# A nanobody against a Paracoccus DUF3775 domain

The starting design is a 122-residue nanobody (VHH) set against a DUF3775 domain-containing protein from Paracoccus. All structures and binding effects here are computed and await experimental testing.

Target: MLHVTADKIAFVILLAREADSAHGNAARAELREFLDGLNADELAGLVAIMWVGRETFLPDELSEAFETAQAERGERPGDYLTAEPQLADFLEVGLAALGLSPEDEADRIQHPV

Starting design: QVQLQESGGGLVQAGGSLRLSCAVSGSISSLIATDWYRQAPGKQRELVASLNKRGSATYADSVKGRFTITRDNAKNTVYLQMNSLKPEDTAVYYCHALAVLSDPGGSSGTYWGQGTQVTVSS

Numbering runs sequentially along each chain, with no antibody scheme. The binder's CDR3 lies against target W51, Y80 and the stretch from T68 to E75, while CDR2 meets target E55 through E64. In CDR1, binder I32 rests on target F57 and D35 forms a salt bridge with target R54. Framework residues reach target R54, E84 to Q86, and F90.

Each trial is compared with the best design so far, called the reference. Residues belong to the binder unless marked as the target's.

## Trial 1: S107T/T110D

The predicted verdict on S107T/T110D is sharply reduced binding. T107 keeps serine's contact with target R73. Farther along CDR3, T110 hydrogen-bonds to target E75 and rests on Y80, whereas D110 loses both interactions and sits near target E72 and E75. Repulsion between carboxylates is the likely cost.

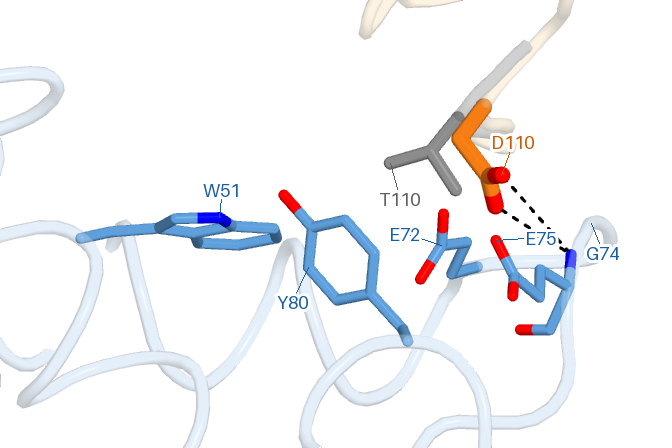
T110D beside target W51, E72, E75 and Y80, with the old side chain gray, the new one orange and target residues blue. Here and below, any dashes link polar atoms that lie close in one sampled model; the text goes by what most predictions agree on, which may be fewer bonds.

## Trial 2: N52T/T58A

In the N52T/T58A variant, predicted recognition of the target is far poorer than in the reference. In CDR2, T52 still meets target T56 but lacks asparagine's hydrogen bond to the target E55 backbone. A58 hardly reaches that glutamate, which T58 leans on. Both shorter side chains appear to loosen the hold on this loop.

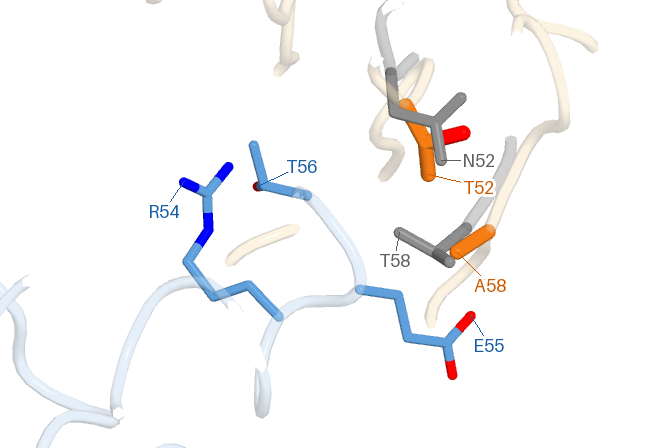
N52T and T58A near target R54, E55 and T56.

## Trial 3: S56T/L98I/T110F

The S56T/L98I/T110F variant is predicted to be a better binder than the reference. T56 only grazes target E55, and I98 keeps leucine's contact with target W51. F110 gives up threonine's side-chain hydrogen bond but nestles among target W51, A69, A71, E75, P77 and Y80, and its backbone pairs with target R73 and E75. D103 gains a salt bridge to target R73, while L47 loses its backbone bond to target Q86.

Filling this largely hydrophobic pocket plausibly drives the gain, though no substitution is tested alone. All three carry forward.

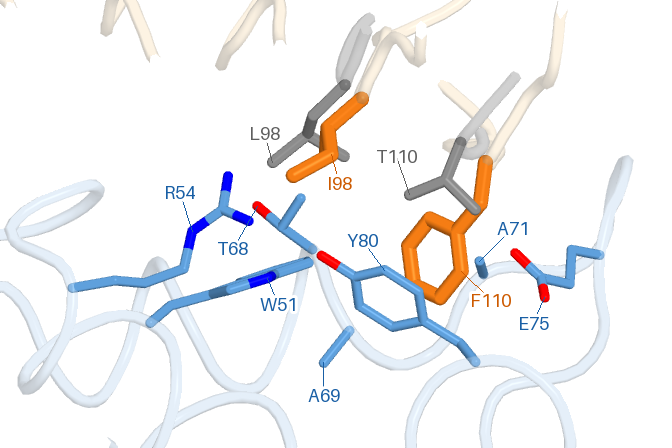
T110F and L98I among target W51, A69, A71, E75 and Y80.

## Trial 4: S50P/S107R/F110L/Y111D

Carrying S50P/S107R/F110L/Y111D, the binder is expected to attach much less firmly. P50 cannot make serine's hydrogen bond to target R54. L110 still reaches target W51 and Y80 but loses A69 and P77, suggesting a less well filled pocket. D111 drops tyrosine's contact with target G74, and R107 remains peripheral.

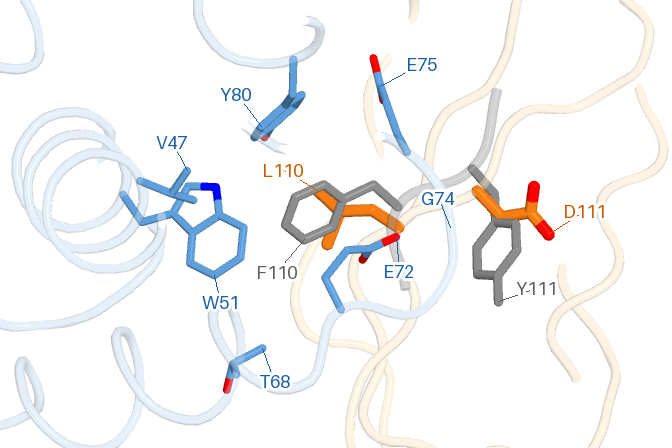
F110L and Y111D near target W51, E72, G74 and Y80.

## Trial 5: K53P/L101S/S108P/G109I

K53P/L101S/S108P/G109I against the reference gives the reference a large predicted advantage. The variant has no reliable modelled placement, so only the old contacts offer clues. P53 cannot retain lysine's salt bridge to target E64, and S101 removes a leucine that rests on target R73. P108 lacks a backbone NH where serine pairs with target E72 and R73.

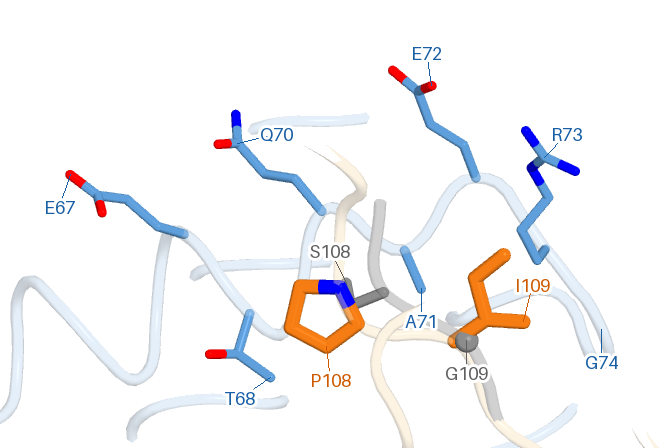
S108P and G109I, laid onto the earlier design's pose, beside target T68, A71, E72 and R73.

## Trial 6: I32V/N52Y

Consider I32V/N52Y, which is predicted to worsen binding greatly. V32 leaves target F57 for T68. Y52 lies against target T56 and F57 but forfeits the hydrogen bond to the target E55 backbone. Binder R54 replaces K53 as the partner of target E64, and S108 loses target T68. The added bulk apparently fails to repay the lost contacts.

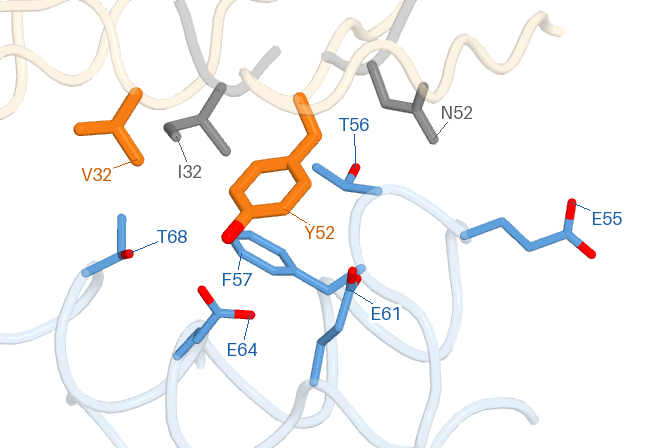
N52Y and I32V near target E55, T56, F57 and T68.

## Trial 7: H96W/D103W/G109E/F110I

For H96W/D103W/G109E/F110I, the computed verdict is much weaker binding. W96 only skims target Y80, which histidine rests against. W103 loses the salt bridge to target R73, and E109 finds no stable partner. I110 touches target W51 and E72 without phenylalanine's wider reach. The new tryptophans seem poorly placed to compensate.

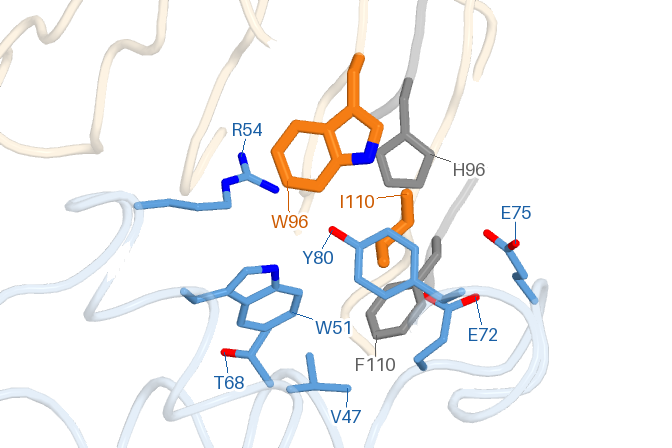
F110I and H96W near target W51, R54, E72 and Y80.

## Trial 8: N52S/R54Y/S102M

With N52S/R54Y/S102M, modelled recognition falls far below that of the reference. S52 loses the backbone hydrogen bond to target E55 and most contact with T56. Y54 keeps arginine's contact with target L58 and trades its salt bridge to target E61 for a hydrogen bond. Position 102 stays unengaged. The loss at 52 is a reasonable suspect, although F110 also slips from target P77.

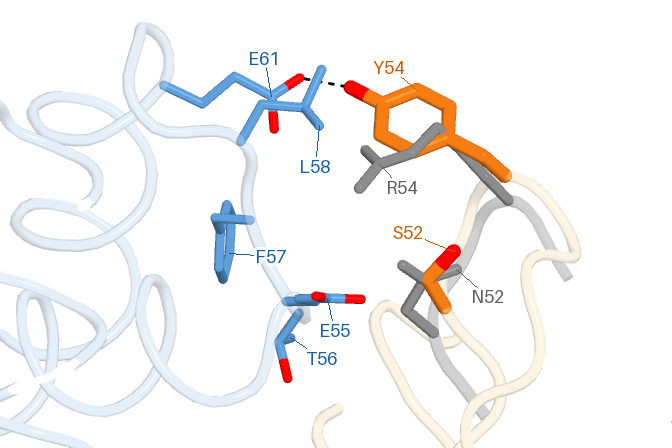
R54Y and N52S near target E55, T56, L58 and E61.

## Trial 9: R54G/H96R/L101F/D103N

R54G/H96R/L101F/D103N yields a far worse predicted binder than the reference. R96 keeps target Y80 and adds a salt bridge to target E75. However, G54 abandons target L58 and E61, F101 and N103 both release target R73, and F110 loses its backbone pairing with target E75. The new charge pair apparently cannot offset these losses.

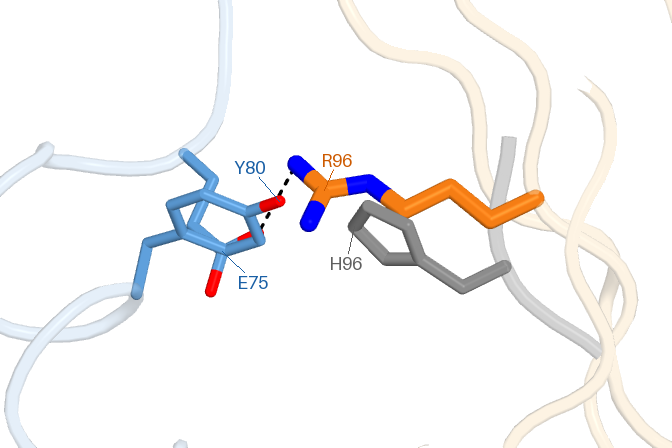
H96R beside target E75 and Y80.

## Trial 10: D35Q/R54M/G109W

With D35Q/R54M/G109W, the binder should attach far less firmly, according to the prediction. No dependable arrangement of the complex emerges. Neutral Q35 and M54 cannot form the former salt bridges to target R54 and E61, respectively. W109 adds bulk where glycine brushes target A71 and R73. Their separate effects are unknown.

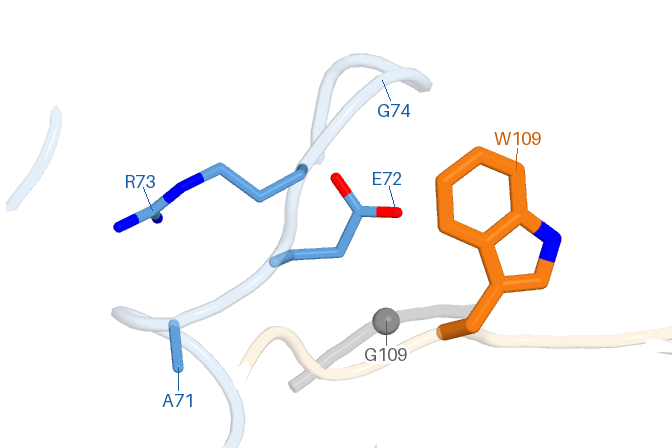
G109W near target A71, E72, R73 and G74.

## Trial 11: R54S/S108W/G109Q/F110V

Between R54S/S108W/G109Q/F110V and the reference, the predicted advantage goes to the variant. The binder shifts, and the pocket changes occupant. W108, replacing a serine at target T68, settles among target V47, W51, A69, E75 and Y80 and hydrogen-bonds to the target A69 backbone. The smaller V110 keeps target E75 and Y80. S54 releases target L58 and E61, and Q109 makes only glancing contact.

Tryptophan probably suits the site because it combines a broad nonpolar face with a hydrogen-bond donor, and valine may leave it room. This variant becomes the reference, with all four substitutions.

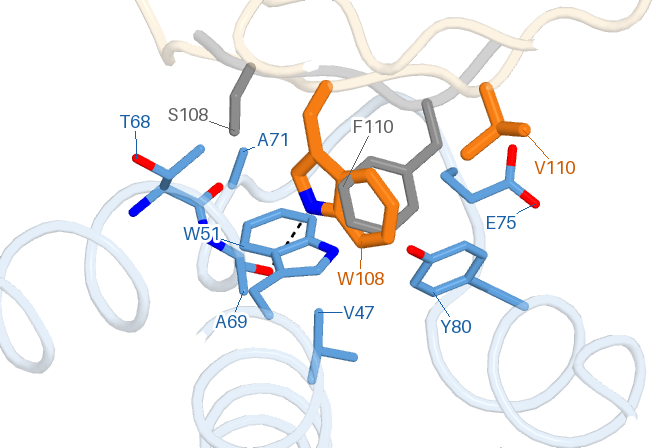
S108W and F110V among target V47, W51, A69, E75 and Y80.

## Trial 12: I32V/D35S/P104L/V110I

I32V/D35S/P104L/V110I is expected to weaken binding severely. The model cannot place the variant with confidence. V32 trims a side chain lying on target W51, T56 and F57, and S35 removes the charge facing target R54. Either could matter, as could loop changes from L104 near target R73 or I110 near target Y80.

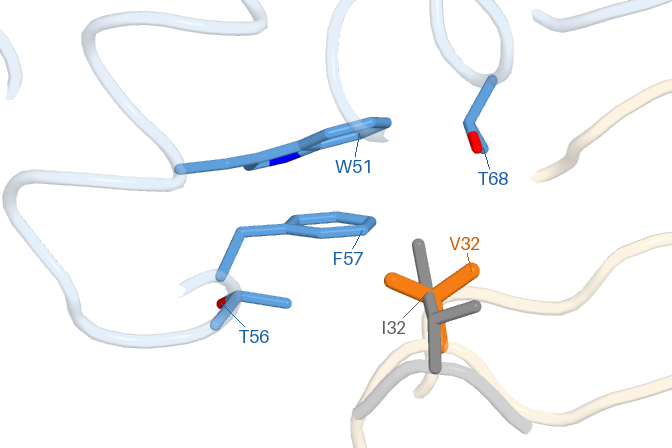
I32V near target W51, T56, F57 and T68.

## Trial 13: I32L/D35N/T58I/G106N

The prediction for I32L/D35N/T58I/G106N is greatly reduced binding. L32 keeps target W51 and F57 but loses T56. N35 holds target R54 by a hydrogen bond instead of a salt bridge. I58 touches target R54 as well as E55, and N106 stays marginal. Losing the charge at 35 may contribute, but these modest changes do not clearly explain so large a drop.

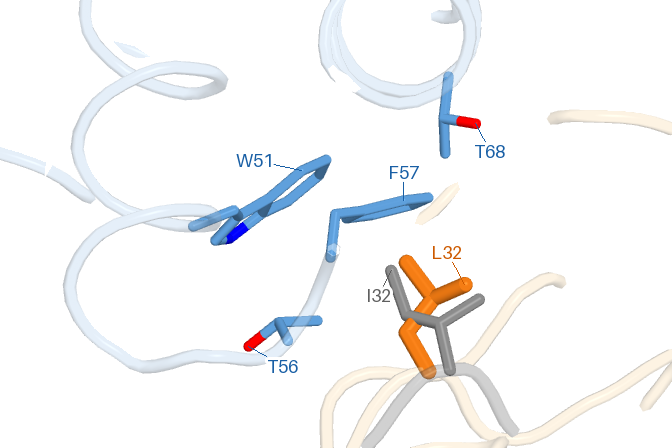
I32L beside target W51, T56 and F57.

## Trial 14: S102R/S107T/W108T/V110W

In the S102R/S107T/W108T/V110W variant, predicted recognition is much poorer than in the reference. The binder shifts, with T108 leaving the pocket for target T68. W110 reaches target W51, A69 and Y80, but neither residue retains its backbone bond to target E75. T107 loses target R73, and R102 stays unengaged. An aromatic ring in the pocket seems insufficient without the surrounding backbone pairing.

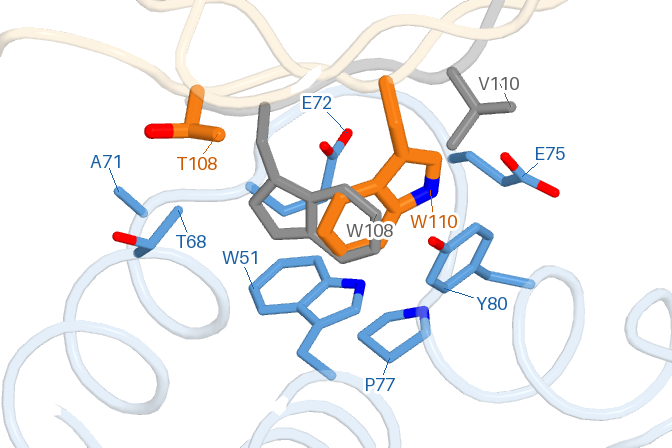
W108T and V110W near target W51, T68, E72 and Y80.

## Trial 15: S54Y/Q109Y

The S54Y/Q109Y variant is modelled as a better binder than the reference. Unlike serine, Y54 reaches target L58 and E61, hydrogen-bonding to the latter. Y109 lies on target G74, which glutamine only brushes and whose lack of a side chain may welcome a flat ring. W108 gains a backbone bond to target R73, while I32 loses target W51.

Both tyrosines carry forward, and their contributions cannot be separated. Y54 makes the same contacts in trial 8, suggesting that the drop there owes more to the accompanying substitutions.

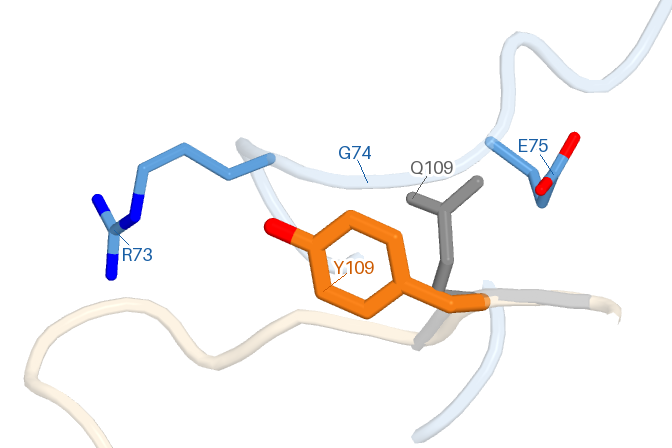
Q109Y beside target R73, G74 and E75.

## Trial 16: N52K/W108H/Y109H

Consider N52K/W108H/Y109H, for which much worse binding is predicted. No trustworthy binding geometry results. K52 replaces the amide that bonds to the target E55 backbone. The histidines offer smaller, more polar rings to the pocket at target W51 and to target G74, probably covering both less well.

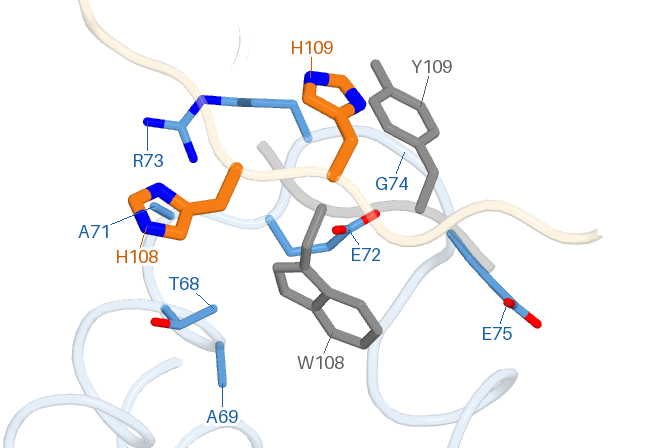
W108H and Y109H near target A69, R73, G74 and E75.

## The final design

The best design is the trial 15 variant, carrying R54Y/S56T/L98I/S108W/G109Y/T110V relative to the start. It is predicted to bind far better than the starting design, and its interface is modelled with confidence.

Final design: QVQLQESGGGLVQAGGSLRLSCAVSGSISSLIATDWYRQAPGKQRELVASLNKYGTATYADSVKGRFTITRDNAKNTVYLQMNSLKPEDTAVYYCHAIAVLSDPGGSWYVYWGQGTQVTVSS

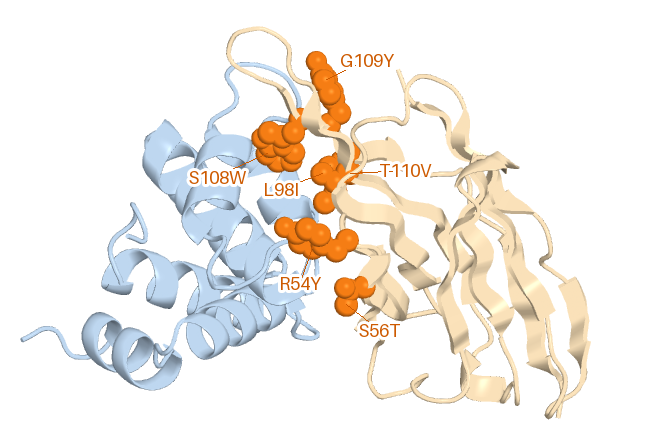
The whole final complex, with the target pale blue, the binder pale orange and side chains that differ from the start as orange spheres.

## What this target wants

The predictions favor a large aromatic side chain in the pocket around target W51, A69 and Y80, best supplied by W108 with a compact V110 nearby. They also favor keeping the CDR3 backbone paired with target E72 to E75, with D103 opposite target R73. Tyrosines at 54 and 109 suit target L58/E61 and G74, respectively.

Elsewhere, the predictions favor retaining isoleucine at 32 against target F57, aspartate at 35 opposite target R54, asparagine at 52 for the target E55 backbone, and lysine at 53 for target E64. Every variant altering these fares much worse, though always with other substitutions present. Framework Y37, Q44 and L47 complete the modelled interface but are never varied.

The changes to avoid appear to be an acid at 110 near the target's glutamates, proline where the CDR3 backbone pairs with the target, and shrinking the pocket's aromatic residue without a well-seated replacement.